# Varying a nanobody against glycine cleavage system H protein

How does a binder grip a surface where oily side chains sit next to charged ones? On the glycine cleavage system H protein from Limosilactobacillus, the site in question is built from strands and loops that mix aromatic rings, acids and bases. Burying nonpolar surface usually helps binding, while stripping water from a charge is costly unless the charge finds a partner.

Target sequence: MRELANPWHQEYQGRVVVLSLTTEAQRILGPVEYWDLPEVGAKVVSNQPLIVVMAKWRYTDLTLPVNGTVVARNPRAVGWAERGATDWILRIECN

Starting binder, a 125-residue nanobody: QVQLVESGGGLVQAGGSLRLSCAASGFTLSNYPVAWFRRAPGKEREFVAAILRPIDRTYYADSVKGRFTISRDHAKNTVSLQMNSLRPEDTAVYYCAAGRTFSRDDFDEDDMEYWGQGTRVTVSA

Predicted structure:
Amino acid sequence: MRELANPWHQEYQGRVVVLSLTTEAQRILGPVEYWDLPEVGAKVVSNQPLIVVMAKWRYTDLTLPVNGTVVARNPRAVGWAERGATDWILRIECN
Amino acid sequence: QVQLVESGGGLVQAGGSLRLSCAASGFTLSNYPVAWFRRAPGKEREFVAAILRPIDRTYYADSVKGRFTISRDHAKNTVSLQMNSLRPEDTAVYYCAAGRTFSRDDFDEDDMEYWGQGTRVTVSA
């Protein structure tokens, strides 16, 4: 099985990082059908498998690349994902 | 200290039922997809059923659809396989397994991270 090393594209806006899937991760997973994302306000730690993605080609957990607090979730990606909701997934205020 | 332990195997007459259980220690099983595999005498191990998380979506091999039901008990940290309308060809050692990543179109045993030791089911004619 092809490994998902570092599936996150990170764009910083001050102390907030905006996370989206890399093009390679999107290709490996296929269209995402379901996201299990930490809730707004949750404290997150890198390298913990806090996210589950159910995608067309693969079911997997994902770790986050940063420590911080979830400040926003893309509402089109929470739970049953809307088709094409790939522009951003989470915003995390970094520690 | 991660362990999976199957239980509930035994001897049953054709047409009967058994309920297998898979218990975990050393980790939270409800955080993992869980699958049952089986190995009949002289055959390769084959997929039986799987249950995903966090929504408990289930998958079954064609040979068991409508007869077997996989389910979770989150409070007890267990997964069960209810086997109804058993047939002699269901005779096998049944294994539970857990893994966090696998292909959605093929429940490959090589994707599983943890395995139980198996529980024997014998279905007599």

Residues are numbered sequentially along each chain, not by an antibody scheme. All structures and binding effects here are computed predictions, with no laboratory measurement behind them. In this ranked series of variants, each design makes one binder mutation in the parent sequence, meaning the best so far.

## 1. P33L

Once P33L is made, the predicted interaction stays about as strong as in the parent sequence. This position in CDR1, the first binding loop, rests against target Y59 whether it holds proline or leucine. Binder R53 gains a salt bridge to target D61, while binder R104 loses packing against target R58 and Y59, shifts that may offset each other. Proline stays.

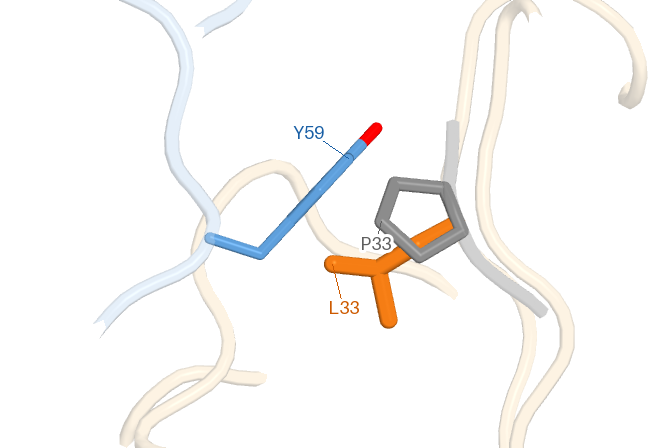
P33L beside target Y59, with the old side chain in gray, the new one in orange and the target in blue. Throughout, dashed lines are the polar contacts of just the one model drawn; the text counts only contacts that most of the models share.

## 2. R104Y

Computationally, the binder carrying R104Y binds better than the parent sequence. This CDR3 position gives up a salt bridge to target E33 but keeps its backbone hydrogen bond with target W57 and its packing on W57, R58 and Y59. Tyrosine adds packing against target K56 and a hydrogen bond to the R58 backbone, and binder R53 and R100 also gain contacts. An uncharged ring may suit this basic, aromatic stretch better than another positive charge. R104Y is carried forward.

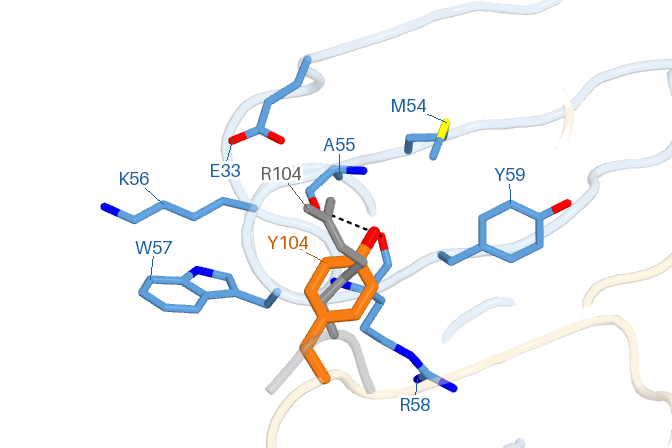
R104Y with target E33 and the stretch from M54 to Y59.

## 3. P33N

The complex with the binder bearing P33N is likely far looser than with the parent sequence. A polar amide replaces the proline ring that leans on target Y59. No reliable binding arrangement emerges, so there are no new contacts from which to read a cause. The mutation is dropped.

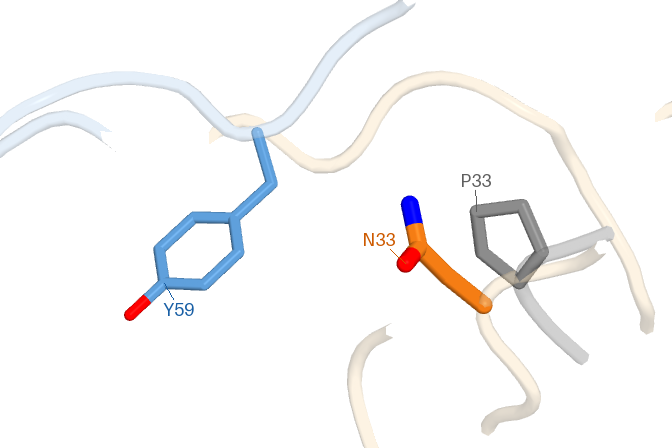
P33N next to target Y59.

## 4. R53I

With R53I in place, the modelled interaction is weakened. This CDR2 residue keeps its backbone hydrogen bond to target Y59 but stops packing against that tyrosine, and neighboring binder L52 loses touch with target M54. Short, branched isoleucine may lack the reach of arginine, which is retained.

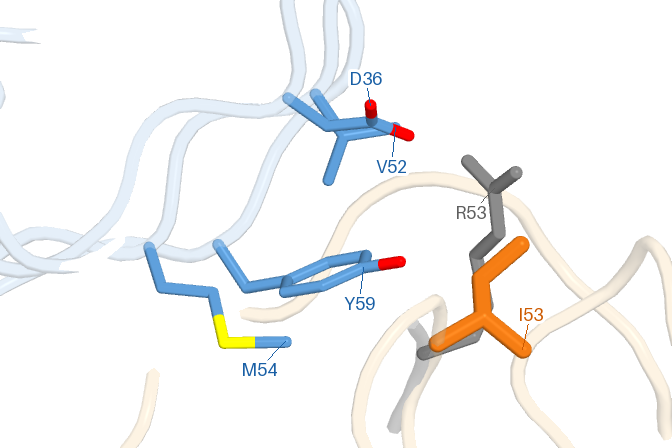
R53I among target D36, V52, M54 and Y59.

## 5. R100L

The binder carrying R100L is computed to bind less well than the parent sequence. The CDR3 arginine holds target D61 through a salt bridge, packing and a backbone hydrogen bond, whereas leucine only grazes target Y59, T60 and D61. Taking a positive partner away from the aspartate probably explains the setback. R100 stays.

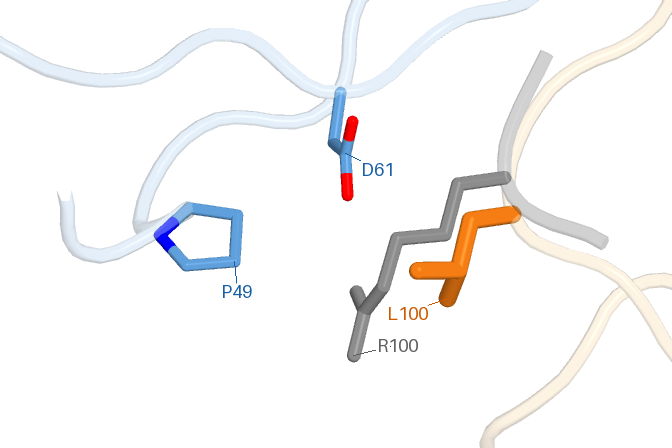
R100L near target P49 and D61.

## 6. Y104L

The complex formed with Y104L is likely tighter than with the parent sequence. Leucine gives up tyrosine's hydrogen bonds to the backbone of target A55 and R58, along with its contact with K56. It keeps the backbone bond with target W57 and the packing on W57, R58 and Y59, and binder D105 now settles against W57 too. Nonpolar fit seems to matter more here than side-chain hydrogen bonds. L104 joins the parent sequence.

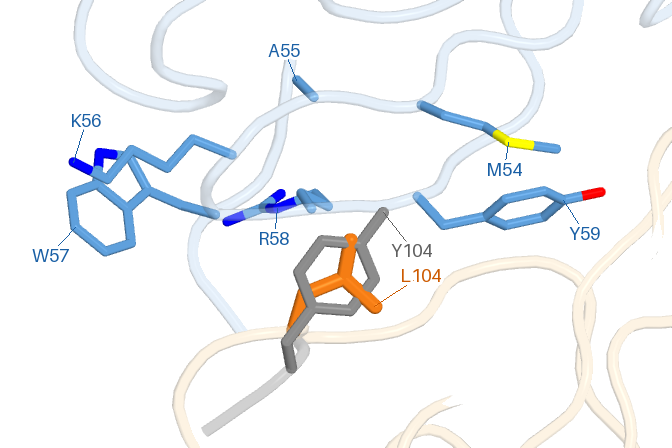
Y104L against the target stretch from M54 to Y59.

## 7. L104D

Once L104D is made, the predicted interaction is severely undermined. Leucine's packing and backbone hydrogen bond disappear, leaving aspartate only brushing target K56 and W57. Binder D105 also loses its hold on W57, and a salt bridge from binder R53 to target D36 does not make up the difference. Despite the basic residues nearby, a short, strongly hydrated acid appears unable to replace nonpolar surface. Leucine stays.

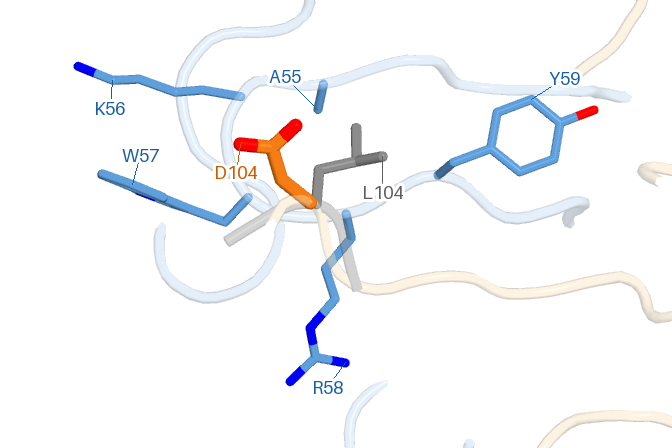
L104D beside target A55, K56, W57, R58 and Y59.

## 8. P33N with L104

Computationally, P33N in the L104 background binds comparably to the parent sequence. Asparagine makes only faint contact with target Y59, where proline sat firmly. CDR2 adjusts: binder R53 trades its backbone bond to Y59 for packing on target V52 and a salt bridge to D61, while binder P54 swaps contact with target D36 for M54.

The same mutation fares far worse in design 3, so its cost seems to depend on the rest of the interface. Proline is kept.

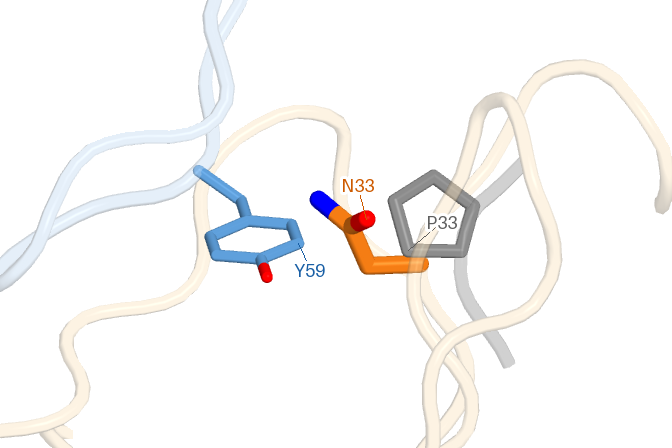
P33N and target Y59 in close-up.

## 9. D105G

The complex bearing D105G is likely looser than that of the parent sequence. The CDR3 aspartate lies against target W57, while glycine makes no lasting contact. Both the missing side chain and glycine's extra flexibility could contribute. D105 is retained.

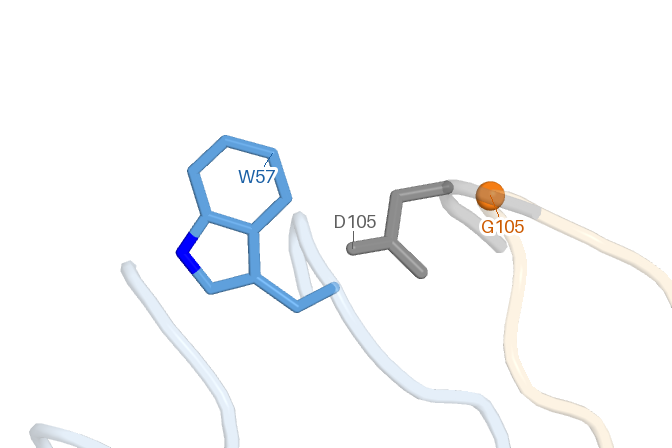
D105G next to target W57.

## 10. P54I

Making P54I weakens the predicted interaction. Both residues at this CDR2 position nestle against target Y34, D36 and V52, so the contacts do not explain the drop. One possibility is that proline's ring, which restricts backbone rotation, holds the loop in a useful shape. Proline stays.

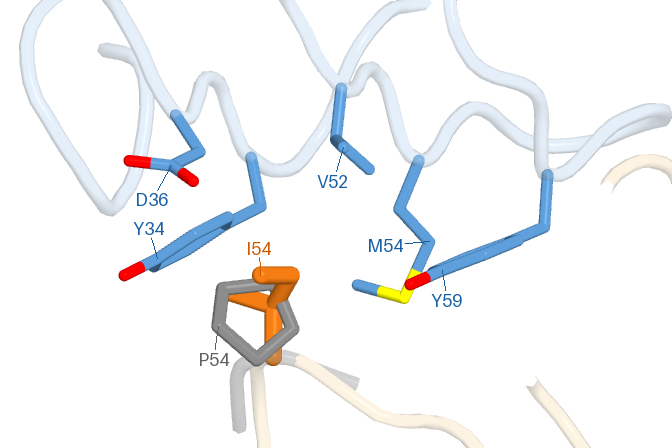
P54I among target Y34, D36, V52, M54 and Y59.

## 11. D108R

The binder carrying D108R is predicted to bind about as well as the parent sequence. This CDR3 aspartate has no persistent target contact, and arginine merely skims target M1. Reversing the charge probably matters little this far out on the rim. The mutation is not adopted.

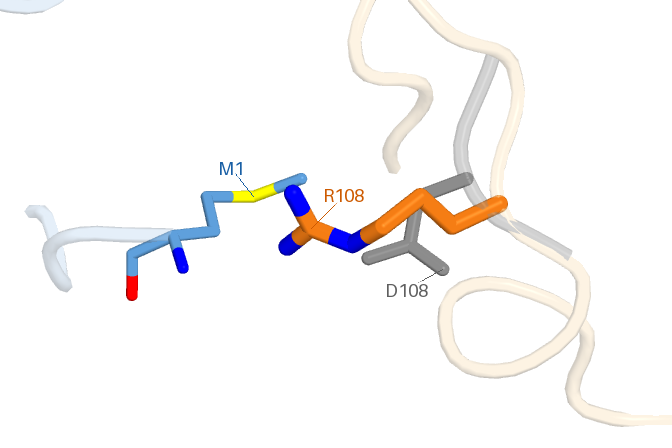
D108R near target M1.

## 12. L52N

With L52N, the complex is expected to be far looser than with the parent sequence. The CDR2 leucine lies across target M54 and Y59, and the asparagine variant yields no dependable model of the complex. The two residues are similar in size, which suggests that the amide's polarity is a poor match for this hydrophobic patch. Leucine is kept.

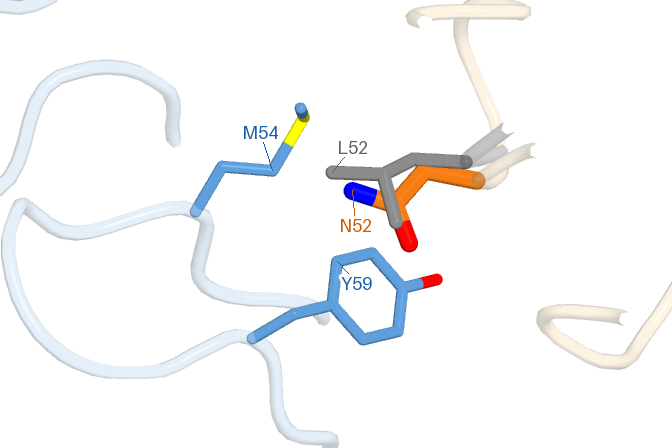
L52N beside target M54 and Y59.

## 13. L52F

Once L52F is made, the modelled interaction is preserved at about the level of the parent sequence. Phenylalanine keeps contact with target Y59 but not M54. Nearby, binder R53 gains a salt bridge to target D36, and binder P54 loses contact with target V52. Taken with L52N, this suggests that hydrophobic character counts for more than exact shape. The parent sequence is unchanged.

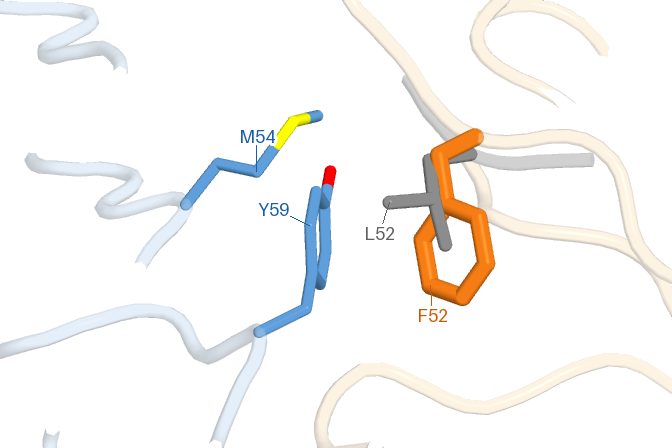
L52F beside target M54 and Y59.

## 14. F102I

Computationally, the binder carrying F102I binds more favorably than the parent sequence. Before and after, this CDR3 residue pairs its backbone with that of target Y59, so the contacts offer no explanation. Isoleucine tends to favor extended, strand-like backbones and might steady that hydrogen bond. F102I is carried forward.

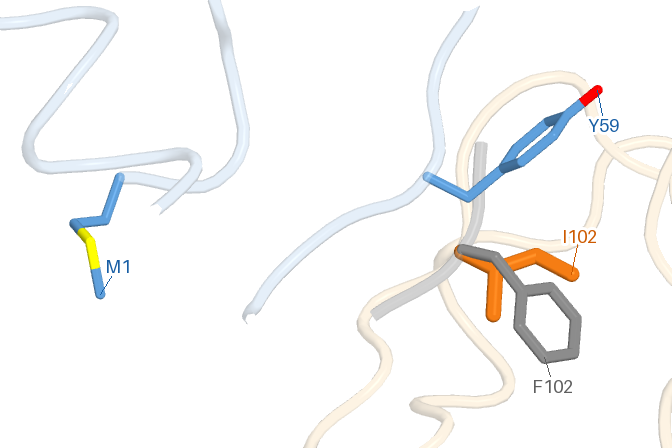
F102I with target M1 and Y59.

## 15. D111W

The complex bearing D111W is likely tighter than that of the parent sequence. The CDR3 aspartate's salt bridge to target R2 gives way to tryptophan packing against target R58. A broad indole ring is a good partner for arginine, and covering it may be worth more than an ion pair that competes with water. D111W joins the parent sequence.

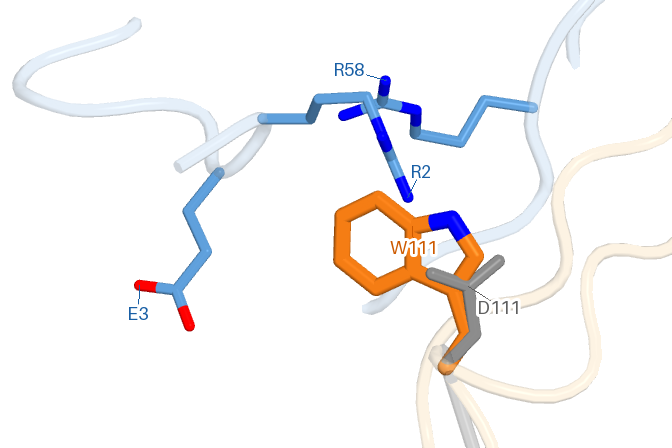
D111W near target R2, E3 and R58.

## 16. R100I

Once R100I is made, the predicted interaction is undermined. The salt bridge and packing with target D61 go, and isoleucine makes only glancing contact with Y59, T60 and D61. Target R58 gains a salt bridge from binder D105 but loses packing from binder T101 and W111. As with R100L, a hydrocarbon seems a poor substitute for a positive charge opposite an acid. Arginine stays.

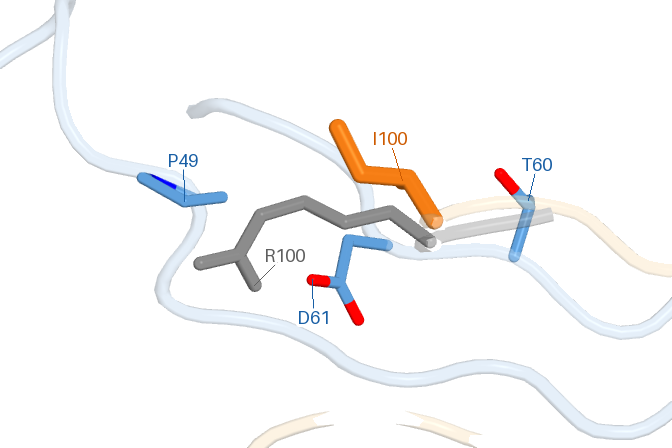
R100I near target P49, T60 and D61.

## 17. P54I with I102 and W111

In this background, the binder carrying P54I is computed to bind far less well than the parent sequence. Isoleucine keeps proline's contacts with target Y34, D36 and V52 and adds a backbone hydrogen bond to Y59. Target R58 loses packing from binder T101 and gains a salt bridge from binder D105. These shifts do not readily explain so large a drop, and loop shape is again a possible cause. Proline is kept.

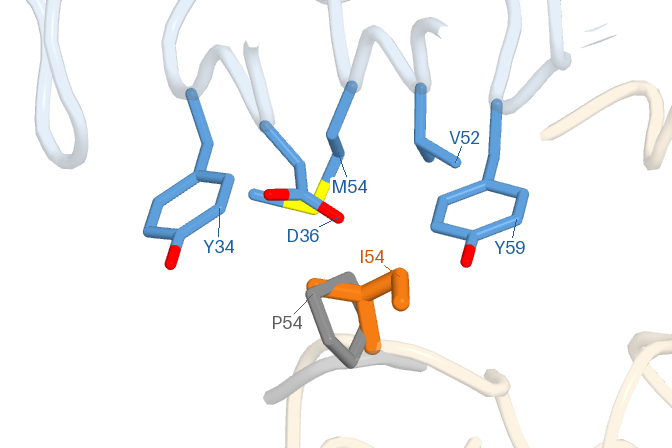
P54I with target Y34, D36, V52, M54 and Y59.

## The best design

The best binder of the series is design 15, which carries F102I/R104L/D111W relative to the start. It is predicted to bind far better than the starting nanobody, and its interface is modelled with confidence.

Final sequence: QVQLVESGGGLVQAGGSLRLSCAASGFTLSNYPVAWFRRAPGKEREFVAAILRPIDRTYYADSVKGRFTISRDHAKNTVSLQMNSLRPEDTAVYYCAAGRTISLDDFDEDWMEYWGQGTRVTVSA

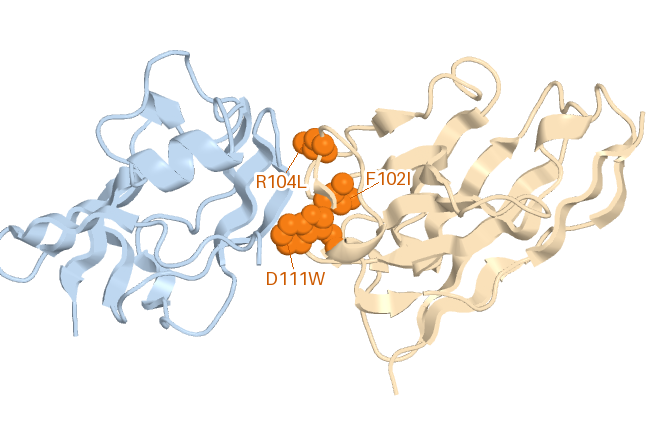
The whole final complex, with the target in pale blue, the binder in pale orange and the side chains that differ from the start as orange spheres.

## What this target wants from a binder

The predictions favor a CDR3 that runs along the target from W57 to D61, with backbone hydrogen bonds from binder position 102 to target Y59 and from 104 to W57. At 104 they prefer a nonpolar side chain, with leucine ahead of tyrosine and tyrosine ahead of arginine. They also favor isoleucine over phenylalanine at 102, a side chain at 105 that reaches target W57, and tryptophan at 111 against target R58. Charge appears most useful at binder R100, opposite target D61.

In CDR2, the models favor leucine or phenylalanine at 52 against target Y59, arginine at 53, and proline at 54 against target Y34, D36 and V52. Binder I55 and R57 cover target M54 and W80, and binder T101 in CDR3 hydrogen-bonds to target T60, though no mutation tests these residues.

The changes to avoid, by prediction, are asparagine at binder position 52, aspartate at 104, glycine at 105, isoleucine at 53 or 54, and aliphatic replacements for R100. Position 108 tolerates a charge reversal, and position 33 accepts leucine, but asparagine at 33 is a risk that varies with the surrounding sequence.